# Designing a minibinder against Cas2

The surface this binder covers on Cas2, a CRISPR-associated protein from Gammaproteobacteria, combines an exposed strand edge, a largely hydrophobic sheet face and a C-terminal helical stretch.

Target sequence: MNNLFISYDLNSPGQDYTKTHEAIKSLGDWAKVQKSLWYLKSQYSELQVKNTLWAAMDRNDSLIVVNATTNCAAWEGLAHPDVSQFIIDEWSK

Starting design, 63 residues: SGSIKLKDYSASVLIEFAKVLLSMRNYEKRKEEIAKYLRQIANANSDEEALKAIKELAEVVKQ

This is the structural model for those sequences.
């Protein structure tokens, strides 16, 4: 079982975030820690959870899923297109 | 999209790092400073050391 933390930034005015919340709840045992921060105990990995949640989110949103069991982080929608590759490149040095 | 493997830090440290990554906007002007702190986070040997570098990164990305 994975101890996951889900942090997001939802940027669509008037958008109903029910789909994102229901997707989180469907993936395991959950707690809403802060407005945009959830704990999730799940059989699924940070990558699987990220993919499931991103499908329910808007392209203007941003998402990071942290796996505190495996010490991995996975993300979507960081503010600038090159930021993901820059982080990955610097992390591997 | 992307993913990385971190060292064995506590959940609170991992959460603070995630928040900084979500806030990162203008990295090009401060590229060398950001790279320095990312390497410090990647190579830190304690929660305290990692969190110090995360907080420094947070200040740089706000600019």
């Amino acid at each position: 079982m994975n101890n996951l933390f889900i942090s997001y930034d939802l940027n669509s005015p008037g958008q109903d975030y029910t789909k994102t919340h229901e997707a989180i709840k469907s993936l395991g045992d959950w707690a809403k820690v802060q407005k945009s921060l959830w704990y999730l105990k799940s059989q699924y990995s940070e990558l699987q959870v990220k993919n499931t949640l991103w499908a329910a989110m808007d392209r203007n949103d941003s998402l990071i899923v942290v796996n505190a069991t495996t010490n991995c982080a996975a993300w979507e929608g960081l503010a600038h297109p090159d930021v993901s590759q820059f982080i990955i490149d610097e992390w591997s040095k | 999209s992307g993913s990385i493997k971190l060292k064995d830090y506590s959940a609170s440290v991992l959460i603070e790092f995630a928040k900084v990554l979500l806030s990162m906007r203008n990295y090009e002007k401060r590229k060398e400073e950001i790279a320095k702190y990312l390497r410090q986070i990647a190579n830190a040997n304690s929660d305290e050391e990692a969190l110090k570098a995360i907080k420094e990164l947070a200040e740089v990305v706000k600019q």

The binder's short strand pairs with the target backbone along N71 to W75. Its first helix lies across target F5, I64 and V66, and its second runs along target F86, I87 and W91. All structures and outcomes here come from computation, and none is measured. Each trial changes binder residues in the working design, the best one so far.

## Trial 1: S3H, K19N and I41V

Strand residue S3 rests on target A74, first-helix K19 grazes target Q34, and second-helix I41 touches target W91. Under these changes, predicted binding is better, and all three carry forward.

H3 hydrogen-bonds to target E46 and reaches L47, N19 hydrogen-bonds to target S7, and V41 stays on W91. Binder R25 also gains a salt bridge to target D9. The added polar pairings plausibly help, though no single change can take the credit.

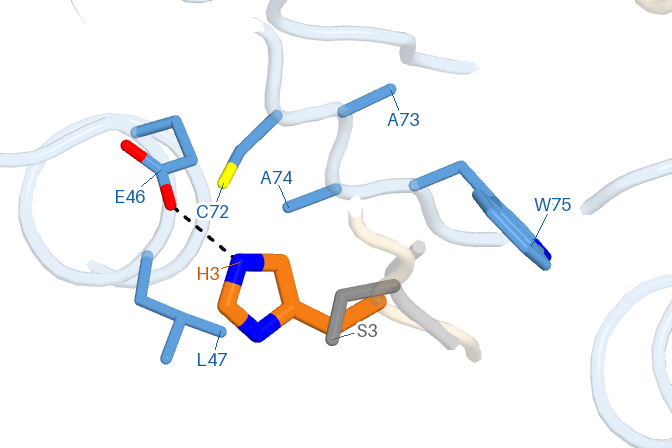
S3H near target E46, L47 and A74, with the old side chain gray, the new one orange and target residues blue. In every panel, a dashed line is a polar contact in that particular model; the discussion ignores those that don't recur across predictions.

## Trial 2: A18F and E28Y

First-helix A18 sits on target I64, while second-helix E28 lies near the like charge of target D82. The pair is predicted to be very harmful to binding and is dropped.

F18 reaches target A73 and W75, and Y28 meets target H80, but binder L22 loses target Y8 and L63. A ring in alanine's place may wedge the helix away from the sheet.

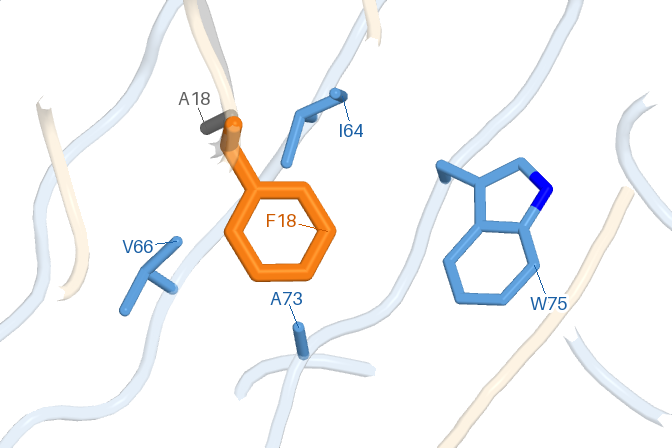
A18F near target I64, A73 and W75.

## Trial 3: K5L, L6H and L38I

K5 hydrogen-bonds to the backbone of target T70, L6 pairs with the target N71 backbone and touches W91, and L38 lies against target F86 and I87. Against the working design, this variant is predicted to be far worse.

No reliable placement on the target emerges. Putting polar histidine beside W91 could be costly, as could reshaping residue 38, but the effects cannot be separated.

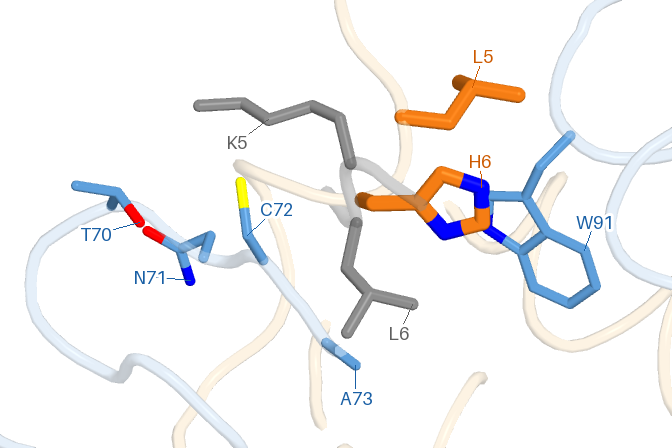
L6H and K5L, laid onto the earlier design's pose, near target T70, N71, C72 and W91.

## Trial 4: H3F, K5M and A42I

H3 hydrogen-bonds to target E46, K5 to the target T70 backbone, and second-helix A42 touches target W91. The variant may well bind less tightly than the working design, the predictions suggest, and is set aside.

F3 and M5 keep nonpolar contacts but cannot make those side-chain hydrogen bonds. I42 touches W91 while binder V41 loses it, so crowding may contribute too.

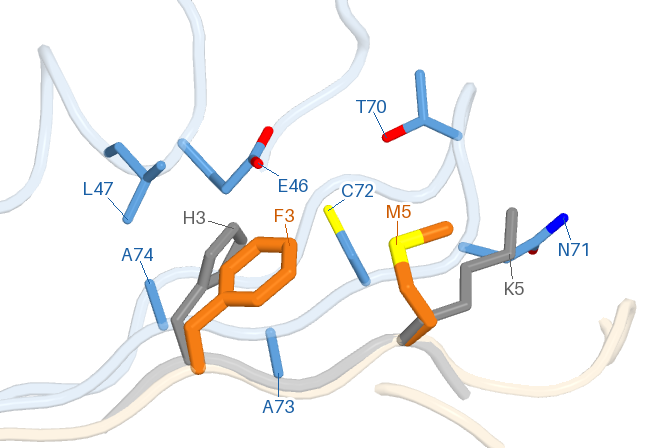
H3F and K5M near target E46, L47, T70 and C72.

## Trial 5: K7V

K7, in the loop after the strand, hydrogen-bonds to target N71 through its backbone. K7V is classed as sharply lowering predicted affinity.

The modelled complex becomes uncertain. Side-chain contacts offer no explanation, though β-branched valine may disfavor the backbone shape this loop needs.

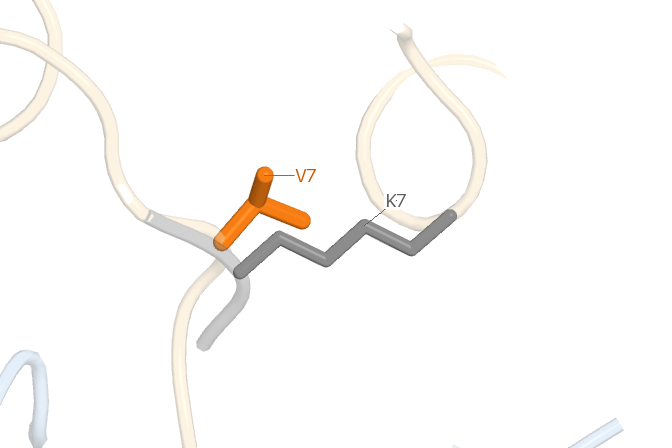
K7V, with no target residue close enough to be drawn.

## Trial 6: I4V, F17Y and V41E

Strand residue I4 nestles among target W75, I87, I88 and W91, and both F17 and V41 touch that same W91. Once these changes are in, expected affinity is far lower.

The binder has no dependable docked position. Trimming a methyl group while adding a hydroxyl and a charge probably disrupts the hydrophobic cluster around W91.

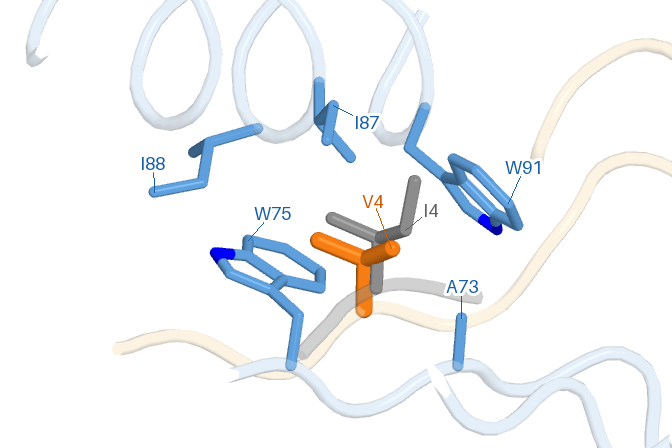
I4V near target W75, I87, I88 and W91.

## Trial 7: L21M, Y27I and R39Y

L21 touches target I64 and I87, Y27 covers target H80, D82 and V83, and R39 forms a salt bridge with target E90. Under these changes, predicted binding is essentially unaffected, and the working design stays.

M21 adds target W75, I27 settles on target V83 and F86, and Y39 makes no lasting contact. Either the salt bridge matters little or new packing offsets its loss.

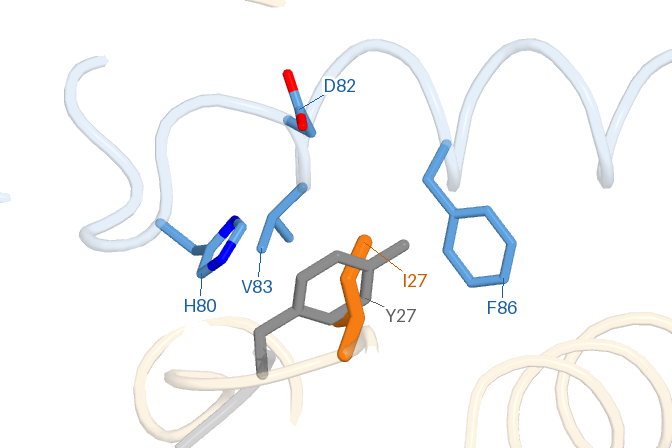
Y27I near target H80, D82, V83 and F86.

## Trial 8: V41Y

V41 sits against target W91. For predicted binding, tyrosine here is very harmful.

Y41 still touches W91, but binder L38 loses target I87. Since isoleucine and valine both fit, the ring is probably too bulky and displaces the second helix.

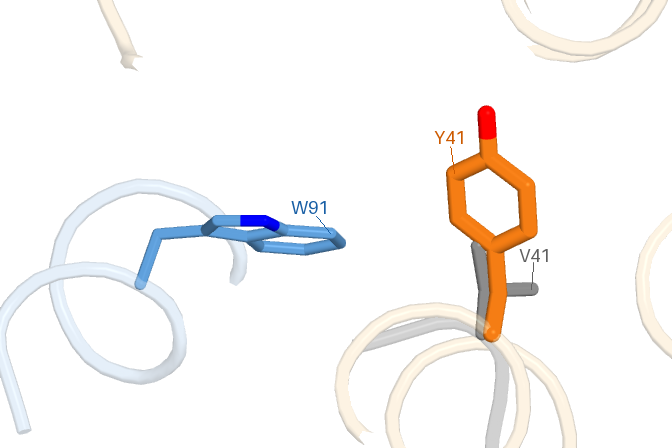
V41Y beside target W91.

## Trial 9: I15L

First-helix I15 contacts target F5 and L37. Compared with the working design, I15L is predicted to be worse and is not kept.

L15 retains F5 but loses L37. The two side chains are isomers, so the position of the branch likely decides the fit.

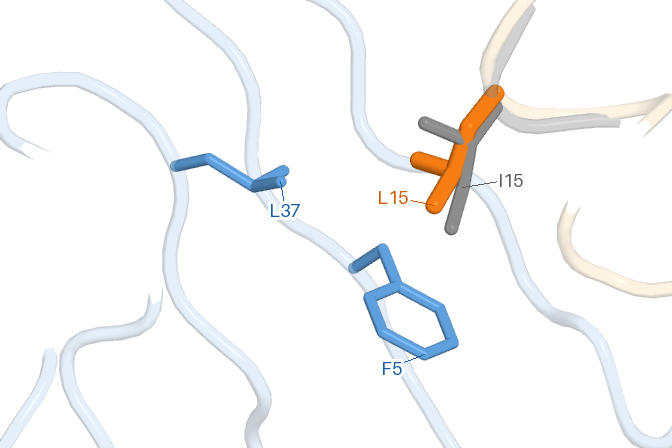
I15L near target F5 and L37.

## Trial 10: L38G

Second-helix L38 leans on target F86 and I87. Taken alone, L38G is expected to bind far less tightly than the working design.

The prediction gives no trustworthy binding arrangement. Glycine removes the hydrophobic side chain and favors helices poorly, and either effect could be responsible.

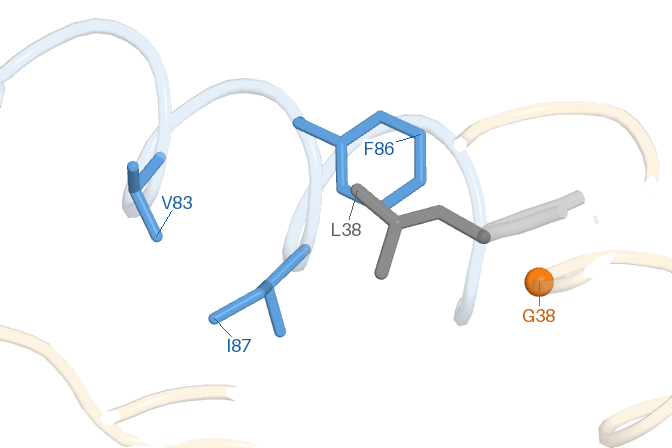
L38G near target V83, F86 and I87.

## Trial 11: G2W

G2, just before the strand, makes only a backbone hydrogen bond with target W75. G2W is predicted to enhance affinity and joins the working design.

W2 keeps that bond and spreads over target W75, S84, Q85 and I88. The indole probably buries surface left uncovered by glycine, with room to do so at the interface's edge.

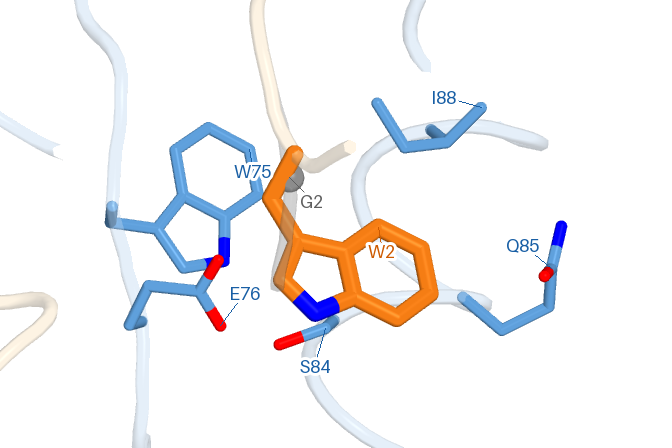
G2W near target W75, S84, Q85 and I88.

## Trial 12: R25L and Y27F

R25, between the helices, now only brushes target D9, A79 and H80, while Y27 lies on target D82, V83 and F86. With both changes in place, predicted affinity is much lower.

L25 still skims A79 and H80, and F27 keeps tyrosine's contacts and adds H80. Contacts explain little here, though losing a positive charge near D9 may matter.

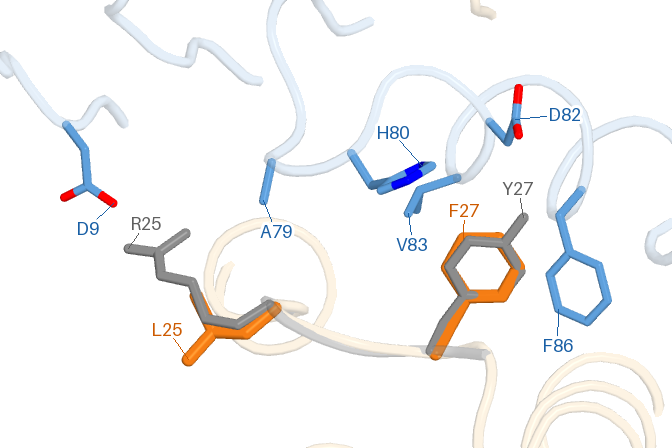
Y27F and R25L near target D9, H80, D82 and F86.

## Trial 13: K5T and A35R

K5 touches target C72 and hydrogen-bonds to target T70 and W91, while second-helix A35 meets target F86 and E90. Under this pair, predicted binding is better, and both changes carry forward.

T5 keeps only C72, and R35 lies on F86. Threonine suits strands and arginine can lie flat against an aromatic ring, so either may help. Lysine's hydrogen bonds appear dispensable.

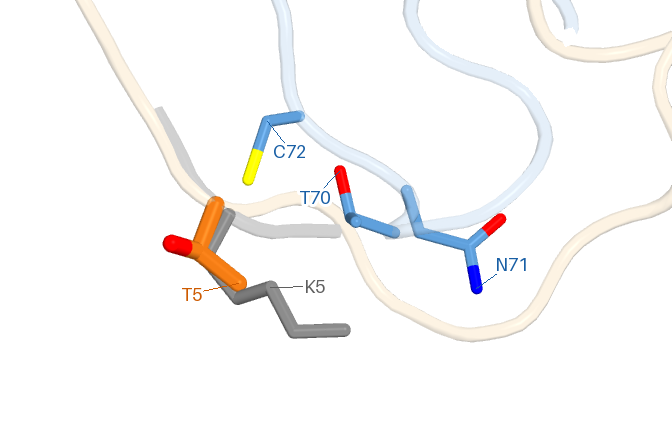
K5T near target T70, N71 and C72.

## Trial 14: A42G

A42 rests its methyl group on target W91. Removing it is predicted to be very harmful to binding.

G42 scarcely reaches the ring and may also loosen the helix. Together with the earlier variant containing isoleucine here, this suggests a snug, alanine-sized space.

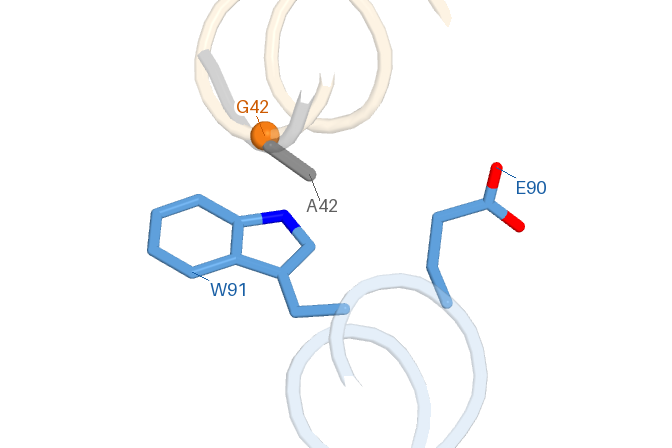
A42G near target E90 and W91.

## Trial 15: A11S, L22M and Y27H

A11 touches target F5, L22 fits among target S7, Y8 and S62 to I64, and Y27 covers target H80, D82 and V83. Relative to the working design, the predicted result is far worse.

S11 stays on F5, M22 shifts toward target D9, and H27 keeps only D82. Binder I4 also loses target I87 and I88, suggesting a poorer fit well beyond the changed sites.

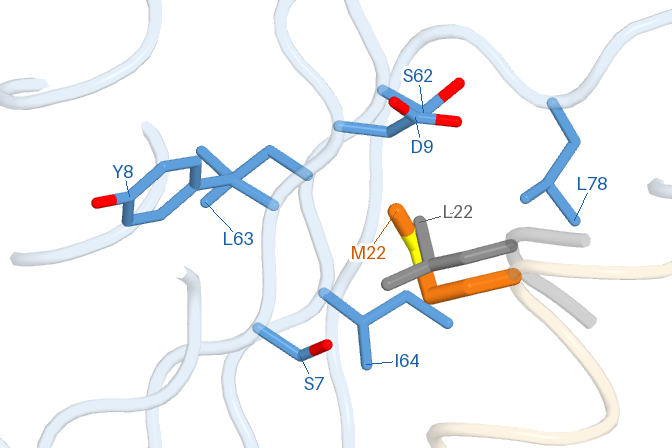
L22M near target S7, Y8, D9, L63 and I64.

## Trial 16: D8N, L14W and V41W

Loop residue D8 hydrogen-bonds to target N71, L14 touches target V66, and V41 touches target W91. This variant is expected to bind much less tightly than the working design.

N8 loses the hydrogen bond. Both tryptophans contact the target, but binder A11, F17 and N19 lose their partners. The large rings probably prop the surfaces apart, echoing V41Y.

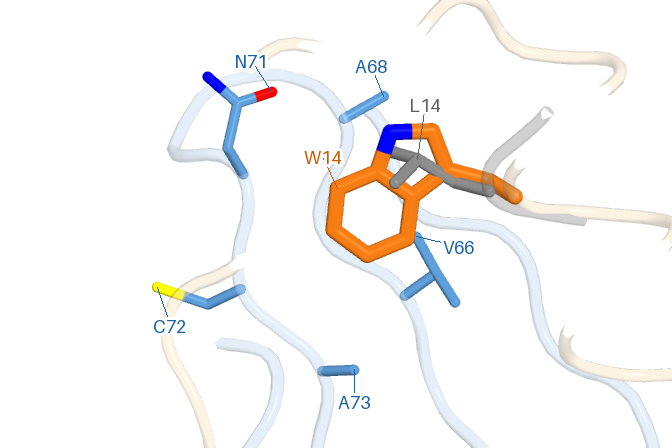
L14W near target V66, A68 and N71.

## Trial 17: R35K

R35 lies against target F86. R35K is classed as strongly lowering predicted affinity.

K35 has the same charge and also touches F86, so the contacts do not explain the drop. Arginine's flat guanidinium group may suit the ring better than lysine's amine.

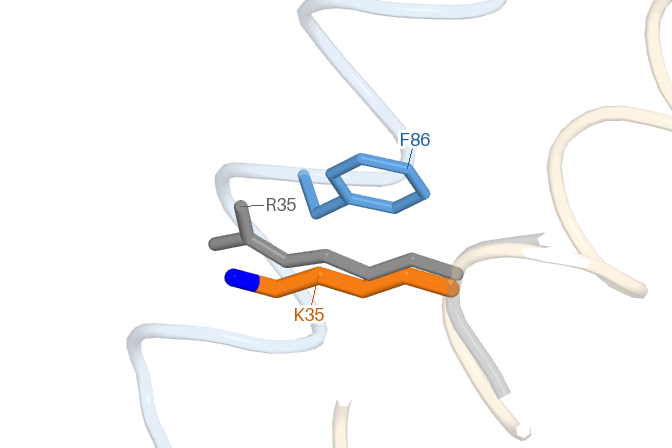
R35K beside target F86.

## Trial 18: A11S, L21A and E28L

A11 touches target F5, L21 contacts target I64, L78 and I87, and E28 hydrogen-bonds to target H80. Once these changes are made, expected affinity is far lower.

No convincing complex is modelled. Alanine may leave a cavity at 21, where methionine was tolerated, but A11S also appears in another poor variant and E28L could contribute.

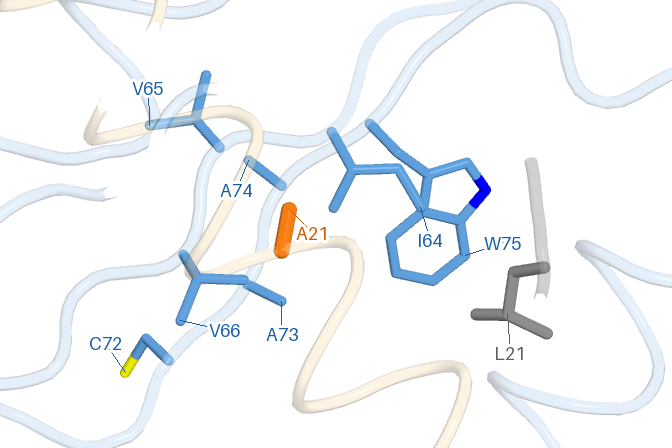
L21A, laid onto the earlier design's pose, near target I64, V66 and W75.

## Trial 19: L6M

L6 pairs with the target N71 backbone and touches W91. Under L6M, predicted binding is better, and the change is kept.

M6 preserves both interactions and adds target C72 and A73. Flexible, nonpolar methionine probably fits this corner more closely. The gain comes even though binder R39 loses its salt bridge to target E90.

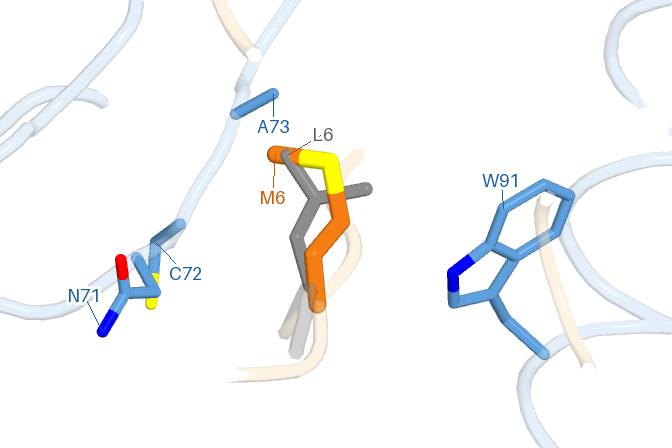
L6M near target N71, C72, A73 and W91.

## The resulting design

The best design carries G2W, S3H, K5T, L6M, K19N, A35R and I41V. It is predicted to bind far better than the start, and its interface is modelled with confidence.

Final sequence: SWHITMKDYSASVLIEFANVLLSMRNYEKRKEEIRKYLRQVANANSDEEALKAIKELAEVVKQ

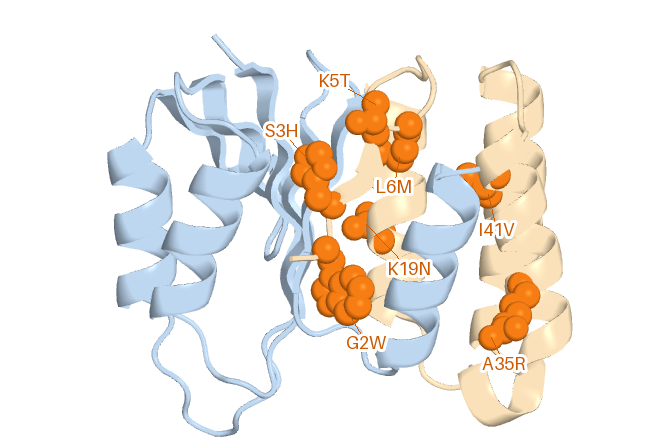
The whole final complex, with the target pale blue, the binder pale orange and side chains differing from the start as orange spheres.

## What this target wants from a binder

The predictions favor backbone pairing along target N71 to W75, backed by close hydrophobic packing. Around target W91, they favor binder I4, M6 and F17, with compact V41 and A42. Binder L38 covers target F86 and I87, while I15, A18, L21 and L22 fit the sheet face.

Nearer the rim, they favor tryptophan at binder position 2 and arginine over lysine at 35. Binder H3 and N19 provide hydrogen bonds to target E46 and S7, although their benefit is seen only in combination. The salt bridge to target E90 appears optional.

The predictions disfavor glycine at binder positions 38 and 42, valine at 7, leucine at 15 and aromatic bulk at 41. Evidence from combined changes also warns against large rings at 14 and 18 and against polar groups in the cluster around target W91.